Side-chain substitutions in a minibinder against haloacid dehalogenase

The target was a bacterial haloacid dehalogenase: MGVKALFFDMFGTILDWRTGVAHSVEKILKPLGYSLDWFEFADEWRSLYGPGMEEVRSGRTPYVSLDAVHRRMLDKVMARFEIRGLPDKVMEDINLSWHRLDVWPDVANALPRLHSKFLLAPVSNANISMIANVVRRNNISFDAVLGADIARDFKPKAIVYQASAEAFALEPEQCMLVSAASHNVDMKGAASAGLKVAAIERPDEHGAGKSSVTPKVPVDMLAKDLNDLANQLGV

The starting binder was: DDDDDDDDEDLEELAREIMRIFYKFMKKIFKEIVKEAKKESGDDDFDEEDEMEVKEEFNMVMFPAEEKLENFLEEILEEARRRR

Here is the predicted structure of the unmutated complex.
């Protein structure tokens, strides 16, 4: 295997976004008197990523960061939940929920092991400032932050993967996407762009045991978690 | 007359009620789409990630419709305010 770099998908793969967003939103809105299903709120917000990013991918609007996409979609989530009149400062604080995410338990131990042999970078739709905040929050590190902000476009467009490989001066086939086993669009996009693909099982992404651990597309490796991936890669 | 401010509030609330009905309609249609997607899979492997993917695709269609309705209602409310 001639792989020299691991490219990490972030939301769901490294980051427990669903729990993190739900808890962050609860901490802000519950003291203001709102009583919601916080996980439903998180799920609704996440479900609007497709439309939000498609404006950029289609060329209808210039590239904007995922933070800006999140904020536009948050306005829709608020309308759908009949929440009106929150100050802009509160809305911005809610939008930072995506910056306040915890990693899955295996991440802190596995990343240094993988780093002993590979270059490591997020290749996600998240903007660099969001990733900087989550890596500082979790006391983890990468060699670079790549992905959408570097390419000025969103996954699964090939340019996102290919520009990230170029940033490390590598060919696409020297890079391996590491993604949750259920993230079939990302894995397919990466493979189509010439990357190798490792799937890791993240059964709890959408609730305890609720996410598939079986890829629906071909992958080069399947691992139980990042520690198992490190074992299989010989570190 | 003296009820003009109350009429604006009534129209605003009616517009909100139209949006509530639209969201209720969206939820019902989404449930039917999920039911059909489960039948097409032909097995018990349809999970929450599959449902989220279907929901994202659904929103690709429905988000433009939602925006058009919101914009239309706001135009009507603004026109009503101008005529007062």
């Amino acid at each position: 295997m001639g792989v020299k770099a691991l490219f990490f998908d972030m939301f769901g793969t490294i980051l427990d976004w669903r729990t993190g967003v739900a808890h962050s939103v609860e901490k802000i809105l519950k003291p203001l008197g709102y009583s919601l299903d916080w996980f439903e709120f998180a799920d609704e917000w996440r479900s609007l990523y497709g439309p939000g990013m498609e404006e950029v991918r289609s060329g209808r609007t210039p590239y904007v960061s995922l933070d800006a996409v999140h904020r536009r979609m948050l306005d829709k989530v608020m309308a759908r939940f009949e929440i009106r009149g929150l100050p802009d400062k509160v809305m911005e604080d809610i939008n930072l929920s995506w910056h306040r995410l915890d990693v899955w338990p295996d991440v802190a131990n596995a990343l240094p092991r993988l780093h002993s042999k590979f270059l490591l970078a997020p290749v996600s739709n998240a903007n660099i400032s969001m990733i900087a905040n989550v890596v500082r929050r979790n006391n983890i590190s990468f060699d670079a932050v790549l992905g959408a902000d570097i390419a000025r476009d969103f996954k699964p467009k090939a340019i996102v993967y290919q520009a990230s490989a170029e940033a490390f001066a590598l060919e696409p086939e020297q890079c391996m996407l590491v993604s949750a086993a259920s993230h079939n669009v990302d894995m397919k996009g990466a493979a189509s762009a010439g990357l190798k693909v490792a799937a890791i099982e993240r059964p709890d992404e959408h609730g305890a045991g609720k996410s598939s651990v079986t890829p629906k597309v071909p992958v080069d490796m399947l691992a139980k978690d990042l520690n198992d991936l490190a074992n299989q890669l010989g570190v | 007359d003296d009820d003009d401010d109350d009429d604006d509030e009534d129209l605003e609330e009616l517009a909100r009620e139209i949006m509530r009905i639209f969201y209720k309609f969206m939820k019902k249609i989404f449930k039917e789409i999920v039911k059909e997607a489960k039948k097409e899979s032909g097995d018990d492997d349809f999970d929450e990630e599959d449902e989220m993917e279907v929901k994202e695709e659904f929103n690709m269609v429905m988000f433009p419709a939602e925006e058009k309705l919101e914009n239309f209602l706001e135009e009507i409310l603004e026109e009503a305010r101008r005529r007062r």

Every structure and outcome here reflects a computational model's view of the interface, not a laboratory measurement.

The first design, Arg20→Asn/Met60→Ala/Glu70→Leu, was predicted to be deleterious. Arg20, in the binder's first helix, and Glu70, in its second, had formed salt bridges with the target's Glu82 and Lys76, which their uncharged replacements could not keep. Met60 had rested against target Gly50, Pro51 and Glu54, whereas alanine only grazed Pro51. Any of these losses could have mattered, and the starting binder remained the incumbent, the best design so far.

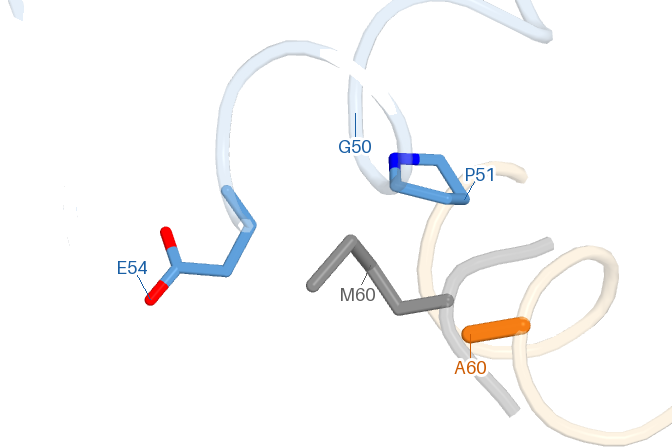
Met60→Ala beside target Gly50, Pro51 and Glu54, with the old side chain gray, the new one orange and target residues blue. In every panel, a dashed line is a polar contact in that particular model; the text follows the consensus of the predictions, so the two can differ.

Arg20→Lys/Tyr23→Gln/Phe63→Tyr was less likely to bind, by the model. Lysine kept the positive charge but lost the bridge to target Glu82 and lay near the similarly charged Arg84. Gln23 gave up contact with target Ala79, and Tyr63 with target Arg72.

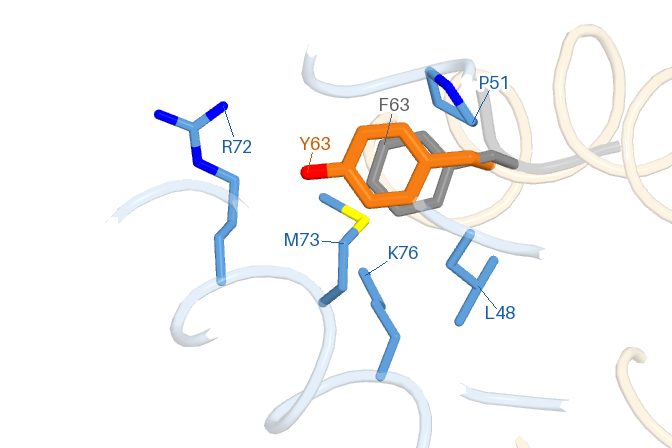
Phe63→Tyr among target Pro51, Arg72, Met73 and Lys76.

In the second helix, Phe63→Glu/Glu66→His was predicted to be deleterious. The phenyl ring had lain against the target's Pro51, Arg72, Met73 and Lys76. Glutamate instead paired with target Lys76 and Arg80, while His66 made no lasting contact and binder Glu70 lost its bridge. The new charge pairs apparently did not repay these losses.

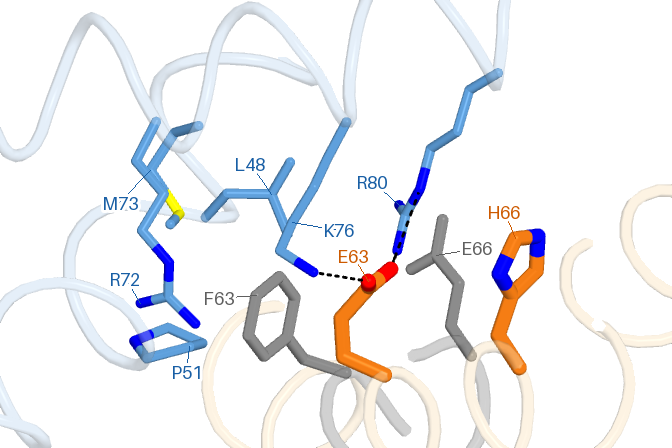
Phe63→Glu/Glu66→His near target Leu48, Lys76 and Arg80.

Lys55→Tyr/Glu56→Gln, in the same helix, was predicted to be beneficial and became the incumbent. Tyr55 replaced a salt bridge to target Glu44 with a hydrogen bond and packing, and Gln56 replaced one to target Arg46 with a hydrogen bond to its backbone. The binder's Tyr23 also bonded to Glu44, and its Met52 reached target Arg46 and His206. Exposed salt bridges compete with water, so closely fitting neutral groups may have served better, though neither substitution was tested alone.

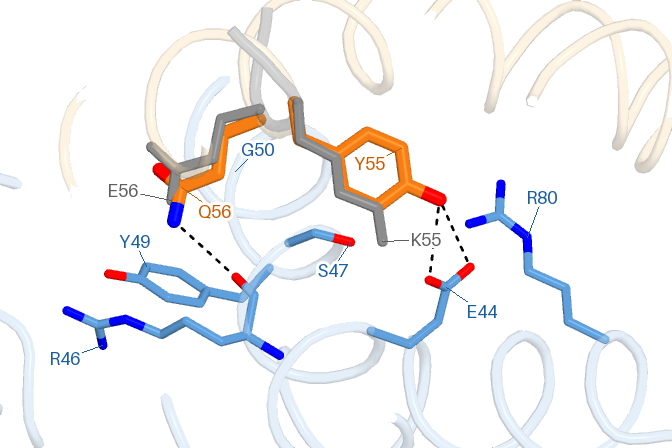
Lys55→Tyr/Glu56→Gln with target Glu44, Arg46 and Ser47.

With Tyr23→Asp/Asp47→Gly/Asn59→His, the design was far less likely to bind, by the model, and could not be placed reliably on the target. In the incumbent, Tyr23 had hydrogen-bonded to target Glu44, the loop residue Asp47 to the backbone of target Ser212, and Asn59 to target Ser47 and Arg80. Aspartate near Glu44 may have been repelled, but the cause could not be isolated.

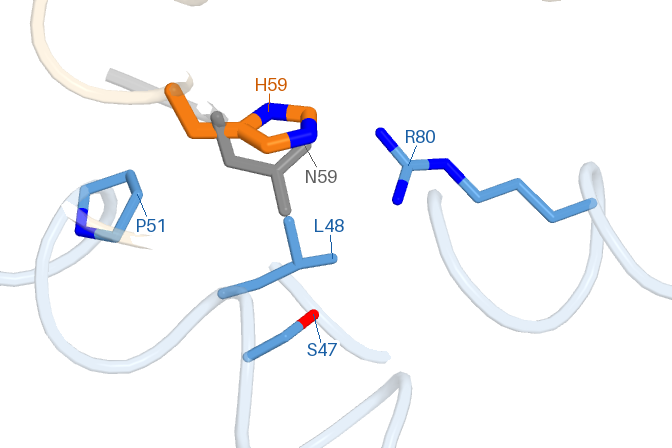
Asn59→His with target Ser47, Leu48, Pro51 and Arg80.

Arg16→Lys/Met52→Lys was predicted to be deleterious. In the first helix, Lys16 sat against target Arg84 much as arginine had. Met52 had spanned target Asp43, Arg46, Ser47 and His206, but lysine retained only His206, suggesting that this patch preferred an uncharged chain.

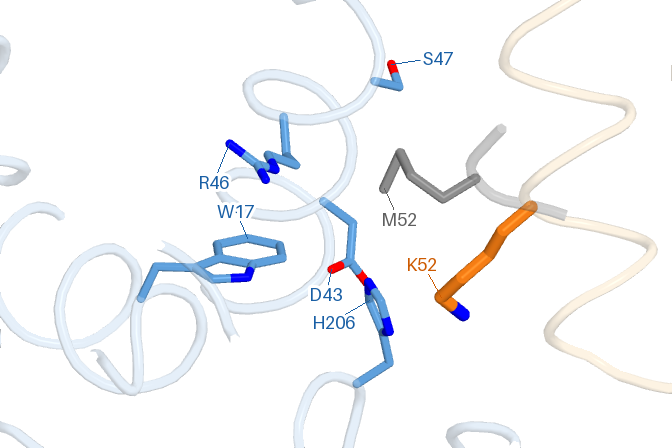
Met52→Lys among target Asp43, Arg46, Ser47 and His206.

The design carrying Arg20→Gln/Glu53→Asp/Tyr55→His was less likely to bind, by the model. His55 kept contact with target Ser47 but lost Glu44, perhaps for lack of reach. Gln20 traded the bridge to target Glu82 for a hydrogen bond to the Ala79 backbone, and Asp53 withdrew from already marginal contacts. New bridges from binder Lys24 and Glu66 evidently did not compensate.

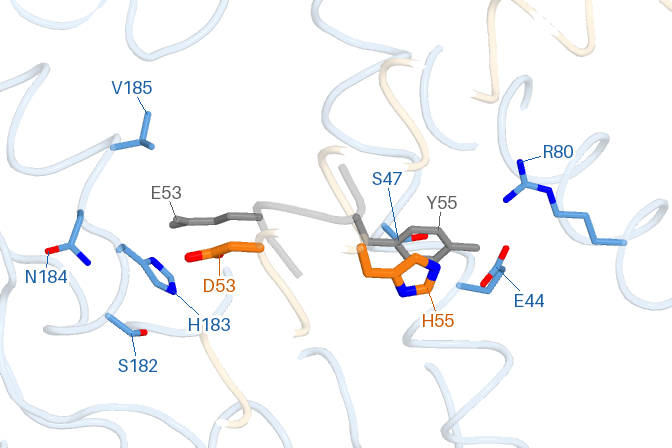
Glu53→Asp/Tyr55→His near target Glu44, Ser47, Ser182 and Val185.

Glu49→Asp/Asn59→Tyr was predicted to be strongly deleterious, leaving no dependable binding arrangement. Glu49, near the start of the second helix, had hydrogen-bonded to target His206. Aspartate may have fallen short, or tyrosine may have crowded the space by target Ser47 and Arg80 that asparagine had filled.

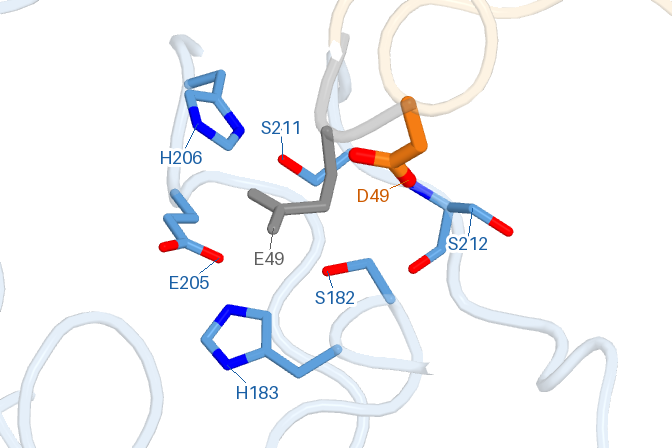
Glu49→Asp near target Ser182, Glu205 and His206.

Glu49→Ser/Tyr55→Asn left the design less likely to bind, by the model. Ser49 abandoned target His206 for Ser211 and the Ser212 backbone. Asn55 lost target Glu44 and scarcely reached Ser47, and binder Gln56 lost its hydrogen bond. Both replacements appeared too short for the former partners.

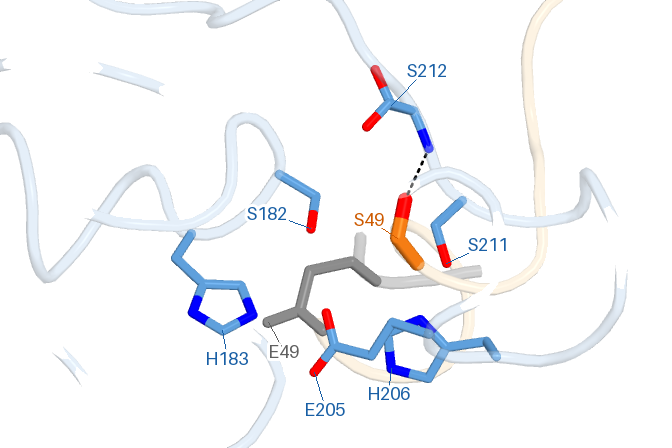
Glu49→Ser with target His206, Ser211 and Ser212.

The combination Arg16→His/Met26→Gln/Glu53→Tyr was predicted to be strongly deleterious. His16 still lay against target Arg84, and the other two positions remained peripheral. Binder Met52 and Gln56 lost contacts with target Arg46, but these modest changes did not explain the size of the effect.

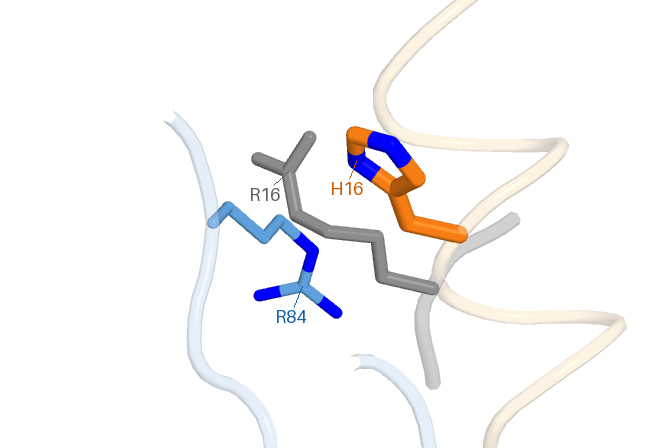
Arg16→His beside target Arg84.

At the start of the second helix, Glu48→Gly/Glu49→Gln made the design more likely to bind, by the model, and both substitutions were carried forward. Gln49 kept the hydrogen bond to target His206, added contact with His183 and no longer placed a negative charge beside Glu205. Removing that repulsion while preserving length plausibly helped. Gly48 retained a backbone-to-backbone hydrogen bond with target Lys210, which needed no side chain, and may also have contributed.

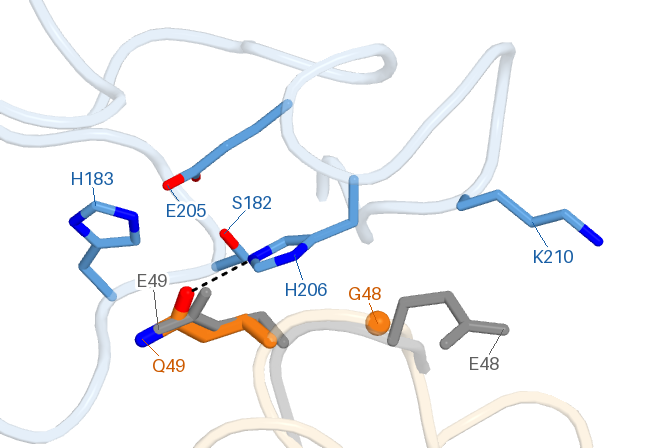
Glu48→Gly/Glu49→Gln with target His183, Glu205, His206 and Lys210.

Leu14→Glu/Asn59→Gln/Glu74→Asn was predicted to be beneficial and took over as the incumbent. Gln59 preserved hydrogen bonds to target Ser47 and Arg80, giving up one to the Ser47 backbone but packing against that residue. Binder positions 14 and 74 had no stable target contact before or after, so glutamine was the likeliest contributor, although indirect effects remained possible.

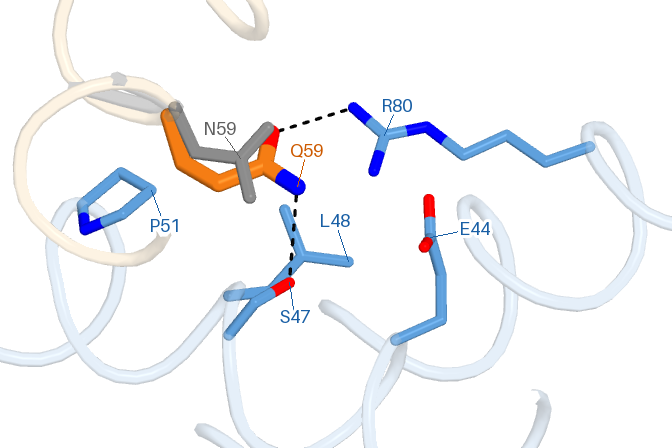
Asn59→Gln among target Ser47, Leu48, Pro51 and Arg80.

Arg16→Tyr/Met60→Leu was far less likely to bind, by the model. The binder shifted: Leu60 met target Asn184, Val185 and Lys188 instead of the patch around Pro51, and Tyr16 left target Arg84. Binder Glu66 and Glu67 both lost their bridges to target Lys76. Branched leucine may have fitted poorly where flexible methionine had lain.

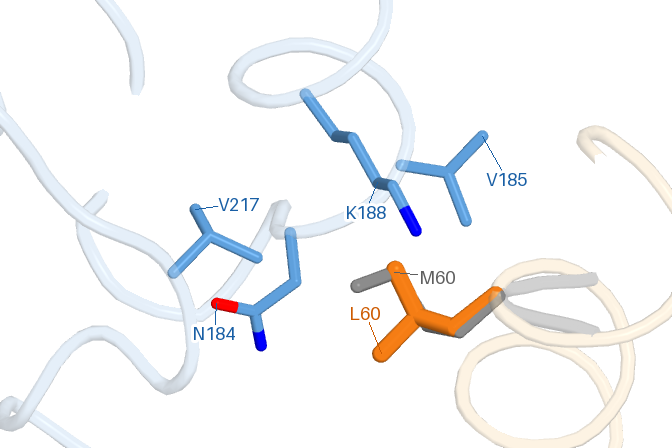
Met60→Leu near target Asn184, Val185 and Lys188, with the old binder superimposed on the new pose.

Asp45→Asn/Phe63→Val was predicted to be neutral, and the incumbent stood. In the loop, Asn45 kept a backbone hydrogen bond to target Lys216. Of the ring's broad footprint on the target, valine retained only Lys76, to which binder Glu66 and Glu70 lost their bridges. The contacts did not explain why this cost so little.

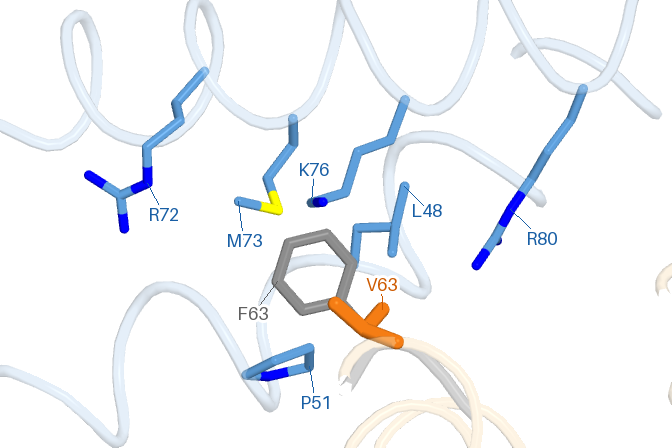
Phe63→Val among target Leu48, Pro51, Arg72, Met73 and Lys76.

With Asp4→Gly/Asp45→Asn, the design was about as likely to bind as the incumbent, by the model, and was not adopted. Binder position 4 made no persistent target contact, and position 45 held target Lys216 through its backbone, which probably made its charge dispensable.

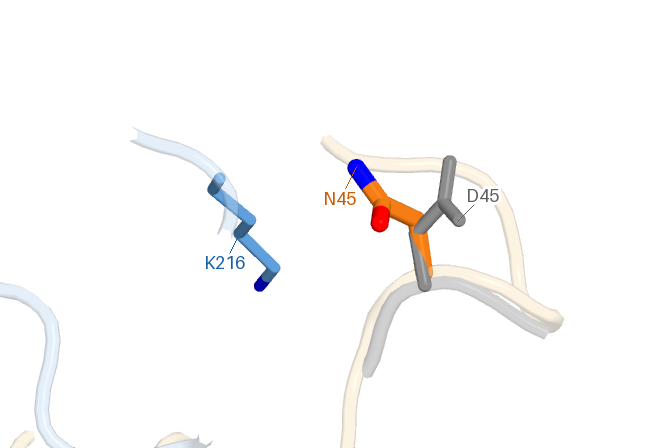
Asp45→Asn beside target Lys216.

Arg16→Tyr/Asp45→Asn was predicted to be neutral and was not retained. Tyr16 lay against target Arg84, which gained a salt bridge from binder Glu13, while binder Arg20 and Glu66 lost bridges to target Glu82 and Lys76. This tolerance of tyrosine pointed to Leu60 as the cause of the earlier shift.

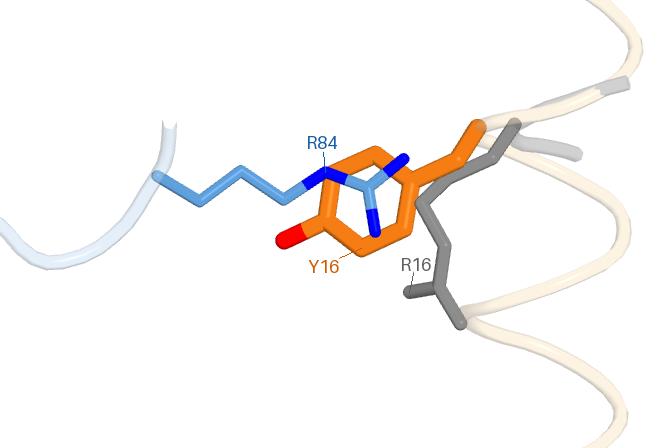
Arg16→Tyr beside target Arg84.

Met60→Leu/Glu70→Thr/Leu77→Val was predicted to be strongly deleterious, and no trustworthy complex emerged. Met60 had covered the target's Pro51 patch and Glu70 had paired with target Lys76, whereas Leu77 lay outside the interface. The recurrence of Leu60 in a large setback implicated it again, though it was never tested alone.

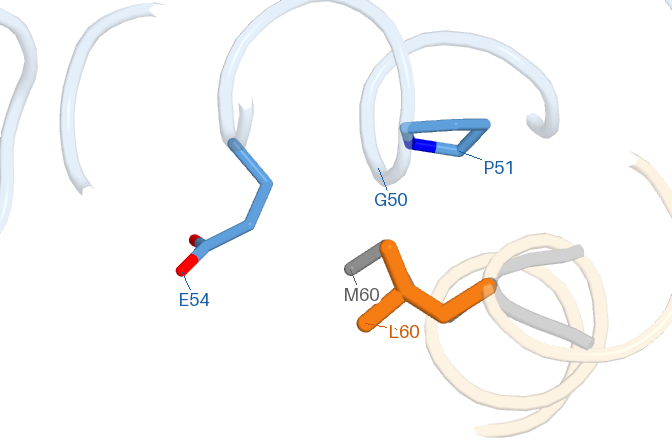
Met60→Leu near target Gly50, Pro51 and Glu54, with the variant superimposed on the earlier design's pose.

The best design overall therefore carried Leu14→Glu/Glu48→Gly/Glu49→Gln/Lys55→Tyr/Glu56→Gln/Asn59→Gln/Glu74→Asn. By the model, it was far more likely to bind than the starting design, and its interface was predicted with confidence. Its sequence was: DDDDDDDDEDLEEEAREIMRIFYKFMKKIFKEIVKEAKKESGDDDFDGQDEMEVYQEFQMVMFPAEEKLENFLNEILEEARRRR

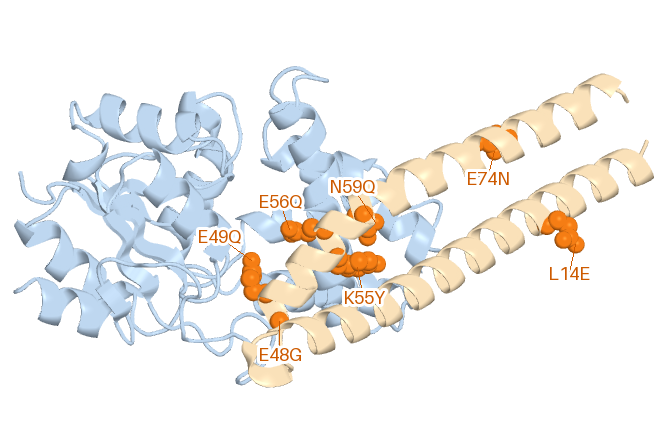
The whole final complex, with the target pale blue, the binder pale orange and side chains that differ from the start as orange spheres.

The predictions favored a binder whose second helix presented long, uncharged hydrogen-bonding side chains: Gln49 toward target His206, Tyr55 toward Glu44, Gln56 toward the Arg46 backbone, and Gln59 toward Ser47 and Arg80. Methionine was preferred at binder positions 52 and 60. Around this center, binder Glu66, Glu67 and Glu70 complemented the target's basic Lys76 and Arg80, while binder Arg20 and Tyr23 met target Glu82 and Glu44. Binder positions 45 and 48 bonded through their backbones and needed no acidic side chain, and position 63 accepted hydrophobic phenylalanine or valine.

Although substitutions were always judged in combination, the predictions argued against leucine or alanine at binder position 60, lysine at 52, rings at 59, shorter side chains at 49 and 55, and a negative charge beside the target's Glu205.